Side-chain replacements in a nanobody against a Rhodospirillales PAS domain protein

The target is a PAS domain-containing protein from unclassified Rhodospirillales: MPMLDYWNRIRGDAFAPRWEDFNIIDLPAHIRGGMVVLDYDRAKKDFRVRFWGVDLWDMFGADLTGKWISIVKDTGMMDRFRKHGVKMLETKQVQKVLHRGETSTGETETYPVLRLPISDDGVNVTKIITVRNAKQLGRRW

The starting binder is a 115-residue nanobody: QVQLVESGGGLVQAGGSLRLSCAASGFTGRIYLMAWYRQAPGKEREWVAAIIIFDGDTKYADSVKGRFTISRDNAKNTVYLQMNSLKPEDTAVYYCYVLAKNDYWGQGTQVTVSA

Here is the predicted structure of the unmutated complex.
Amino acid sequence: MPMLDYWNRIRGDAFAPRWEDFNIIDLPAHIRGGMVVLDYDRAKKDFRVRFWGVDLWDMFGADLTGKWISIVKDTGMMDRFRKHGVKMLETKQVQKVLHRGETSTGETETYPVLRLPISDDGVNVTKIITVRNAKQLGRRW
Amino acid sequence: QVQLVESGGGLVQAGGSLRLSCAASGFTGRIYLMAWYRQAPGKEREWVAAIIIFDGDTKYADSVKGRFTISRDNAKNTVYLQMNSLKPEDTAVYYCYVLAKNDYWGQGTQVTVSA
């Protein structure tokens, strides 16, 4: 899994890499297209979208870059970001989750979602990266 | 129509400076990052510098750190590459790159650094 291999390489022995060591431009386009980066704000206890992959614009119907997930109209995807994000803050562990959902053609498919922590201070999770197949229309992990 | 217009290339002696510009127009959505790549004769195109639009974070290839500076003008969707202490190995066609809904490339501008 190319994204997990990259993430493991840049973190070395740390539980998560720092954001300054994570370079979006080093990622293949098909990885970036299905990627979301969330910032966690401890004062607000909320997540803000730092990066919203281009393939998700069509799937979700919007570019959510810069939005707080608490303010976006409540949907299944935002609920999963919140739930898994809070769990990530506590466990500091990689999450590999299988989601069952509809594709853009209306077919129901099961596809993997990878969630990876980022830690700017080496202690706390400060960002969460979520990756799914950028071309969920048939590309498999 | 999306357009990327590079300018500022030319011939310069080693140790000199050039400033490249790339004006981006025609985008209907968010630009995520802007970057410069270069391609020397007979070599693969390589990444030089990038700026992430959301937070202004900048990244540089090791070969140019300390000599090149990427910056942008948000009001004009223009990115700049200030190239100082130029070396003959910096000779290349420099390409503007924009990541938005798609990957967009400029036509390139020649930089030639003479000994």
């Amino acid at each position: 899994m190319p994204m997990l291999d990259y993430w493991n390489r840049i973190r070395g022995d740390a539980f998560a890499p720092r954001w300054e060591d994570f370079n979006i431009i080093d990622l293949p386009a098909h990885i970036r297209g299905g990627m979301v980066v969330l910032d966690y704000d401890r004062a607000k206890k909320d997540f803000r979208v730092r990066f919203w992959g281009v393939d998700l614009w069509d799937m979700f119907g919007a570019d959510l870059t810069g939005k707080w997930i608490s303010i976006v109209k409540d949907t299944g995807m935002m609920d999963r970001f919140r739930k898994h994000g809070v769990k990530m803050l506590e466990t500091k562990q990689v999450q590999k989750v299988l989601h069952r959902g509809e594709t853009s053609t209306g077919e129901t498919e099961t596809y993997p979602v990878l969630r990876l922590p980022i830690s700017d201070d080496g202690v706390n999770v400060t960002k969460i990266i979520t990756v799914r197949n950028a071309k969920q229309l048939g590309r498999r992990w | 129509q999306v357009q990327l217009v590079e300018s500022g290339g030319g011939l310069v002696q080693a140790g000199g400076s050039l400033r490249l510009s790339c004006a981006a127009s025609g985008f209907t959505g968010r630009i995520y990052l802007m970057a410069w790549y270069r391609q020397a004769p007979g070599k693969e195109r390589e990444w030089v510098a990038a700026i992430i639009i959301f937070d202004g974070d900048t990244k540089y290839a090791d070969s140019v750190k300390g000599r090149f500076t990427i910056s942008r003008d948000n009001a004009k969707n223009t990115v700049y590459l200030q190239m100082n202490s130029l070396k003959p190995e910096d000779t290349a066609v420099y390409y503007c790159y924009v990541l938005a809904k798609n990957d967009y490339w400029g036509q390139g501008t020649q930089v030639t650094v003479s000994a």

Both chains are numbered sequentially, without an antibody numbering scheme. Every structure and every effect on binding described here is a computational prediction, not an experimental measurement.

The nanobody sits across helices, strands and loops of the target. In CDR1, R30 forms a salt bridge with target D63, while Y32 lies against target F51, V54 and W57 and hydrogen-bonds to the backbone of target W52. Binder L33 and framework residues Y37 and W47 gather around target I25. From CDR2, F54 and D55 meet target R50. In CDR3, L99 and D103 meet target R32, and K101 pairs with target D58. Each mutant is compared with the reference, the best design up to that point, and its replacements are kept only if it ranks better.

The first mutant, L99→F in CDR3, ranks about level with the starting design. The leucine rests against target R32, but the mutant cannot be placed with confidence, so the tie says little about how a ring fits here.

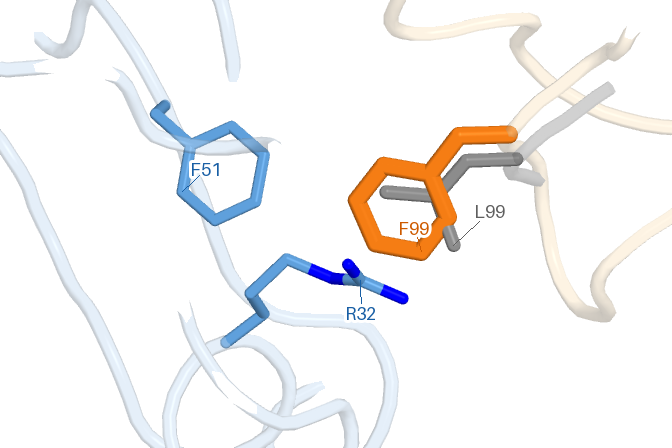
L99→F near target R32 and F51, with the old side chain in gray, the new one in orange and target residues in blue. Each close-up shows one of several predicted models, with close polar atoms joined by dashes; some don't hold up in repeat predictions, and the text doesn't count them.

With I52→D in CDR2, the modelled interface improves. The isoleucine has no persistent partner, whereas the aspartate forms a salt bridge with target R50, probably turning an idle position into a useful charge pair. Binder R30 also gains contact with target W57, and binder K59 with target E20. This mutant becomes the reference.

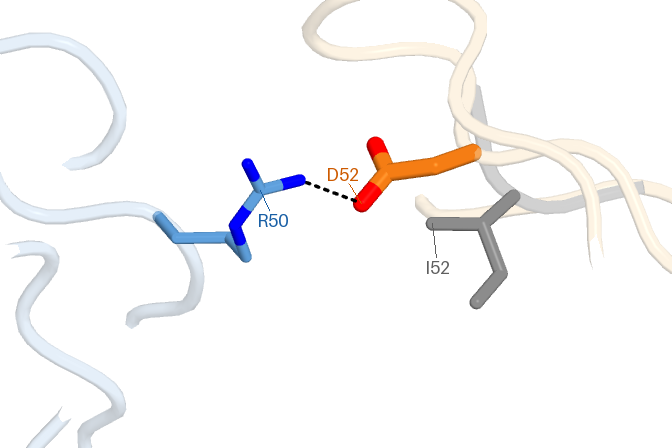
I52→D beside target R50.

K101→R in CDR3 leaves the ranking essentially unchanged. In the current reference the lysine only lies against target V54; arginine does the same and restores the salt bridge to target D58. Binder R30 loses its contact with target W57, which may offset the gain.

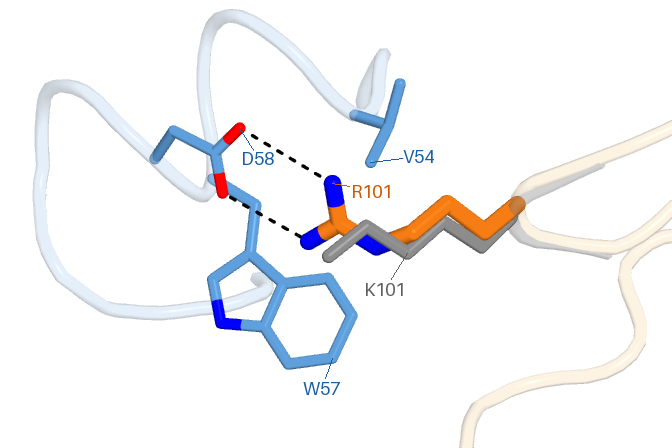
K101→R with target V54, W57 and D58.

L99→D is predicted to weaken binding greatly. The leucine now contacts target I25 as well as R32, and the mutant has no reliable binding mode. Although aspartate could in principle pair with the arginine, it probably serves poorly where nonpolar surface needs covering.

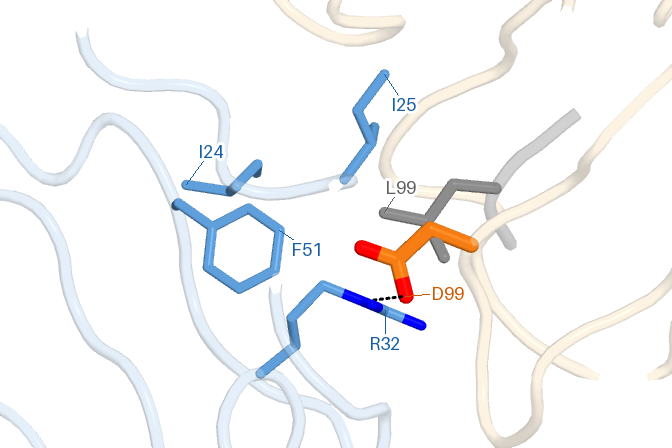
L99→D among target I24, I25, R32 and F51.

F54→E in CDR2 ranks far worse. The phenylalanine lies over target R48, R50 and G66, and with glutamate the docking becomes uncertain. Arginines offer aliphatic stems and flat faces as well as charge, and this position seems to use them as a packing surface.

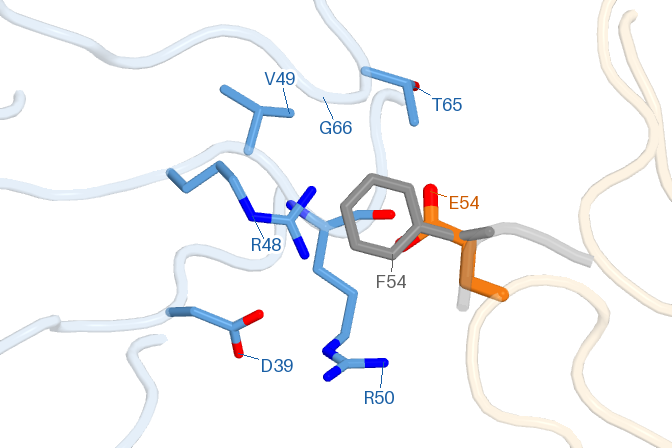
F54→E with target D39, R48, V49, R50, T65 and G66.

Combining F54→L, Y97→V and K101→R gives a better predicted binder. L54 stays against target R50 and G66 but leaves R48, V97 in CDR3 retains the tyrosine's contact with target I25, and R101 pairs with target D58. Binder Y37 gains a hydrogen bond to target D26 and binder L99 reaches target I24, while binder R30 and Y32 let go of target W57. The smaller side chains may allow closer seating, but no single replacement can be credited, and K101→R alone was neutral. All three enter the reference.

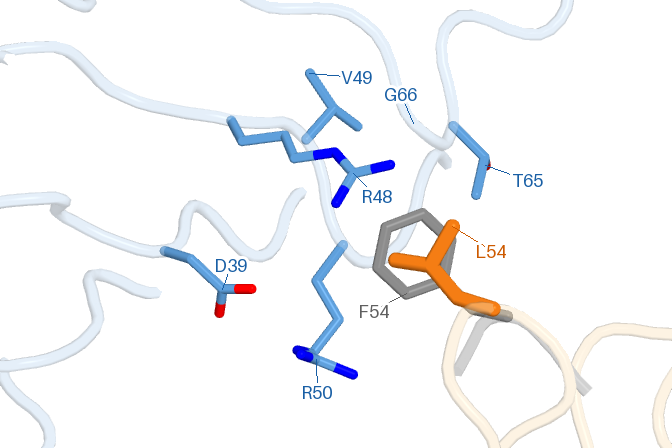
F54→L, one of this mutant's replacements, with target D39, R48, V49, R50, T65 and G66.

For L33→A in CDR1, the predicted effect is strongly negative. Alanine cannot maintain the leucine's contact with target I25, and binder V97 loses that residue too. The leucine probably holds together a hydrophobic cluster around this helical side chain.

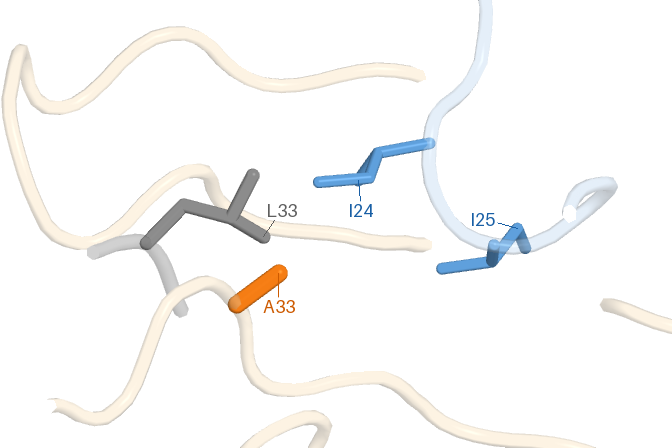
L33→A near target I24 and I25.

I53→T in CDR2 ranks better and is carried forward. Neither side chain touches the target consistently, so the contacts do not explain the gain.

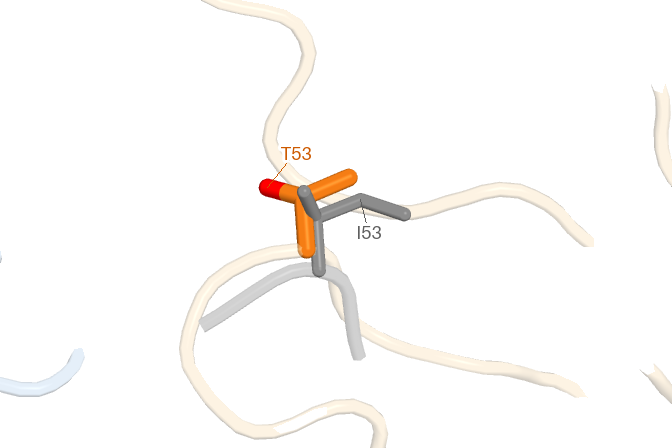
I53→T, with no target residue close enough to be drawn.

N102→R in CDR3 makes no appreciable difference to the ranking. Both side chains only graze target R32, which suggests a peripheral position where an added positive charge matters little.

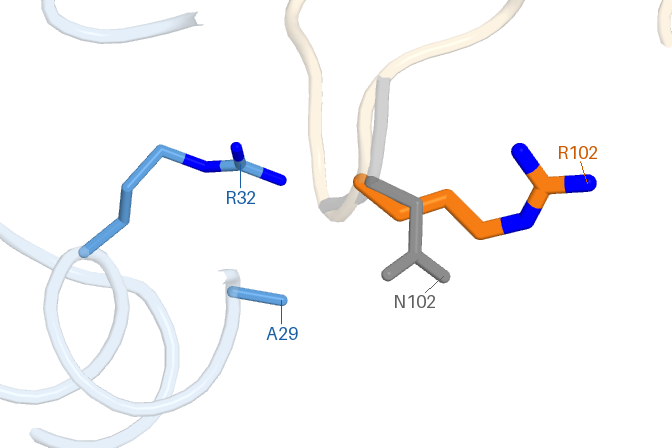
N102→R near target A29 and R32.

With R30→M in CDR1, the modelled interface deteriorates sharply. Methionine still lies against target T65 but gives up the packing and salt bridge with D63, and binder Y32 loses its hydrogen bond to the target W52 backbone. New contacts from binder Y32, Y37 and R101 to target T65, D26 and W57, respectively, do not compensate. The arginine's charge appears to anchor this loop.

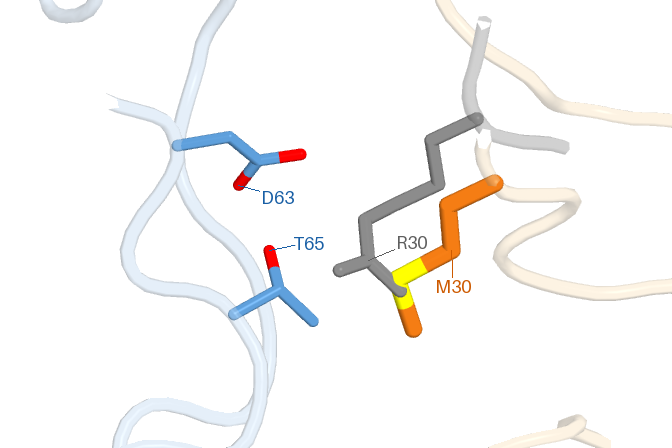
R30→M with target D63 and T65.

The mutant carrying D52→S, L54→Y and L99→R is a much poorer predicted binder, and its placement on the target is unreliable. It removes the charge that pairs with target R50, enlarges the residue lying on target R48 and R50, and puts a cation where leucine covers target I24, I25 and R32. Any of these could be responsible.

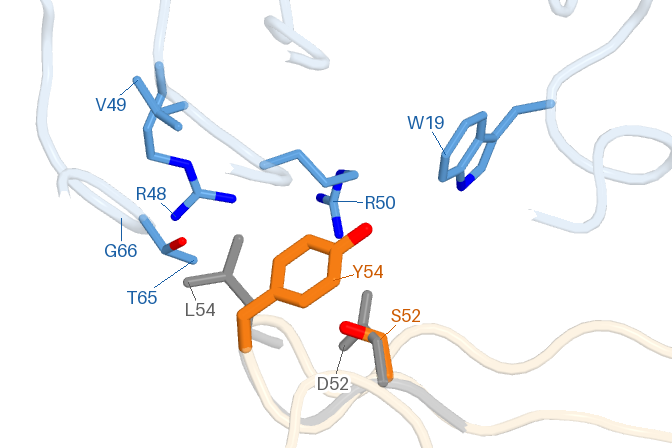
L54→Y and D52→S, laid onto the reference pose, with target W19, R48, V49, R50, T65 and G66.

L54→W ranks far worse. Tryptophan keeps the leucine's contacts with target R48 and R50 and extends to D39 and G66, but binder D55 loses the salt bridge it makes to target R48 in the reference. The bulky ring may disturb the neighbouring charge network, so wider contact need not mean a better fit.

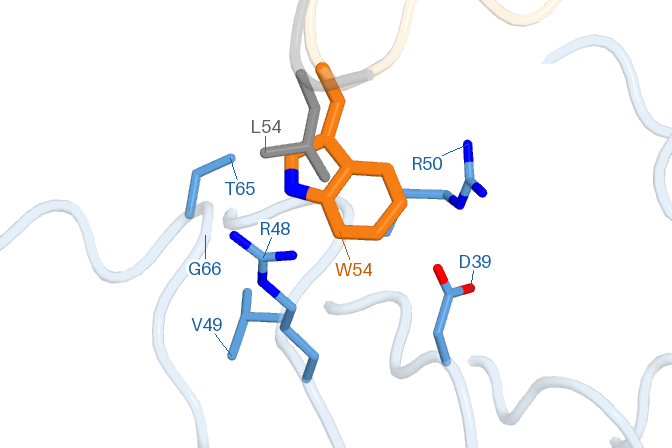
L54→W with target D39, R48, V49, R50, T65 and G66.

Together, K59→R, V97→I and R101→I are predicted to weaken binding substantially. R59 in CDR2 reproduces the lysine's hydrogen bonds to the target W19 and F22 backbone and its packing on W19 and E20, and I97 still meets target I25. I101 lies on target V54 and W57 but cannot pair with D58. Binder L54 and D55 also lose target R48, while binder Y32 gains a hydrogen bond to target D63. The lost salt bridges are plausible causes, though none is tested separately here.

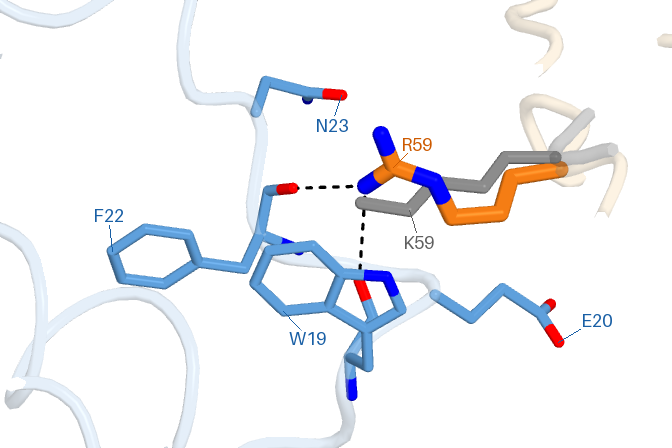
K59→R, one of this mutant's replacements, with target W19, E20, F22 and N23.

The predicted effect of R30→P, L54→V and R101→K is also large and negative. Proline contacts target W57 in place of D63 and T65, and the shorter valine only brushes target R48, R50 and T65. K101 preserves the salt bridge to target D58, and binder Y32 picks up a hydrogen bond to target D63. Losing the arginine at position 30 is a likely contributor, given the methionine result, but looser packing at 54 may add to it.

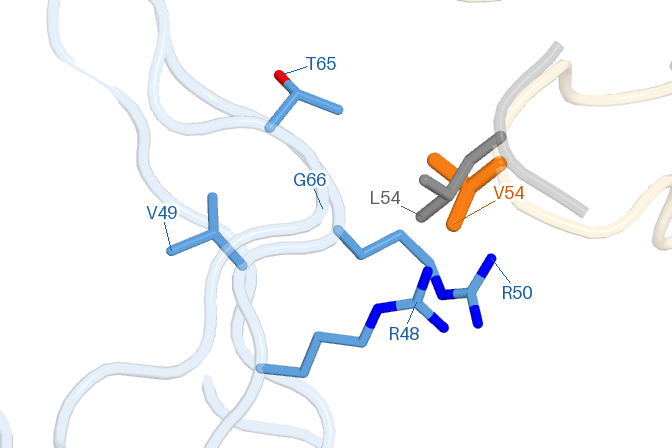
L54→V, one of this mutant's replacements, with target R48, V49, R50, T65 and G66.

With R30→T, D55→W and D103→Q, the modelled interface deteriorates markedly. T30 and Q103 make hydrogen bonds where there were salt bridges, to target D63 and R32 respectively. W55 escapes the aspartate's repulsion from target D39, but trades its salt bridges with R48 and R50 for packing, and binder L54 shifts from those arginines to target T65. Neutral contacts seem a poor substitute for these charge pairs, although their individual shares are unknown.

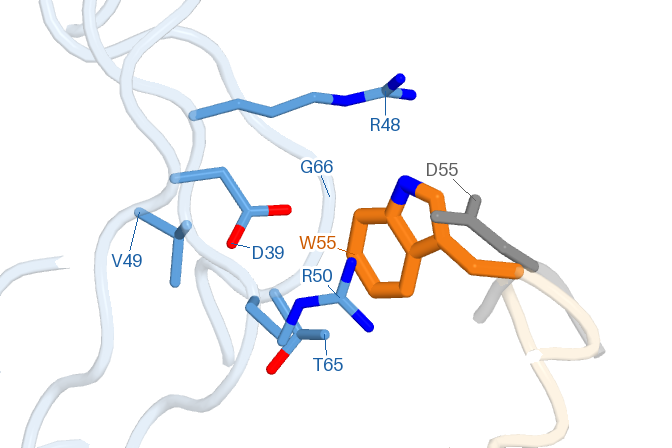
D55→W, one of this mutant's replacements, with target D39, R48, V49, R50, T65 and G66.

L99→F, now made in the current reference, ranks far worse. The ring contacts target I25 and R32 but misses I24, which the leucine reaches, and binder L54 loses target R48. The same replacement tied in the starting design, albeit with an uncertain pose. Its cost may emerge only once leucine is well seated against all three residues.

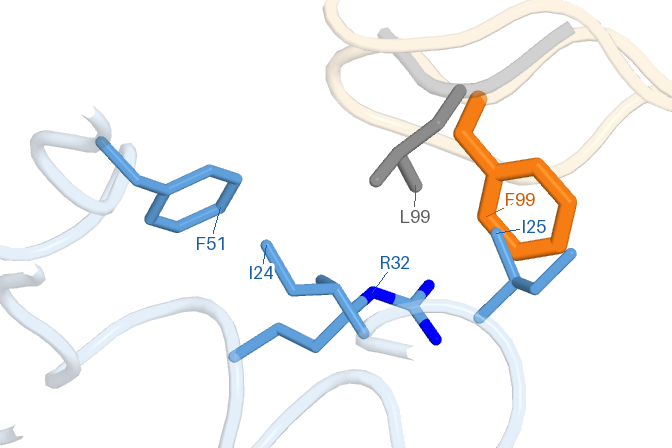
L99→F among target I24, I25, R32 and F51.

The best design overall carries I52→D, I53→T, F54→L, Y97→V and K101→R. It ranks far better than the start, and its interface is predicted with confidence.

Its sequence is: QVQLVESGGGLVQAGGSLRLSCAASGFTGRIYLMAWYRQAPGKEREWVAAIDTLDGDTKYADSVKGRFTISRDNAKNTVYLQMNSLKPEDTAVYYCVVLARNDYWGQGTQVTVSA

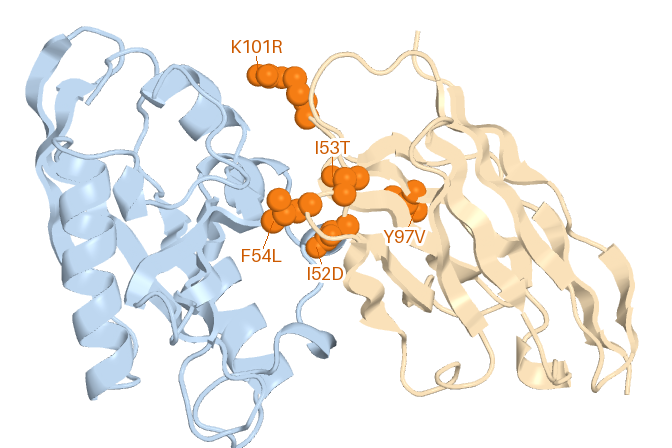
The final complex, with the target in pale blue, the binder in pale orange and side chains that differ from the start as orange spheres.

The predictions favor a binder that surrounds a hydrophobic patch with matched charges. Target I24 and I25 call for aliphatic cover, with leucine at binder positions 33 and 99 supported by V97 and Y37. Target R48 and R50 suit an acidic CDR2, where D52, D55 and D57 pair with R50 and D55 also reaches R48, alongside a medium-sized hydrophobic residue at 54. Arginine at binder position 30, facing target D63, is strongly favored. The best model also pairs binder R101 with target D58 and binder D103 with target R32, and uses binder Y32 and K59 to hydrogen-bond to the target backbone, though these roles are less directly tested. The changes to avoid are shortening binder L33, putting an acid or a ring at 99, putting an acid or tryptophan at 54, and exchanging established salt bridges for neutral contacts.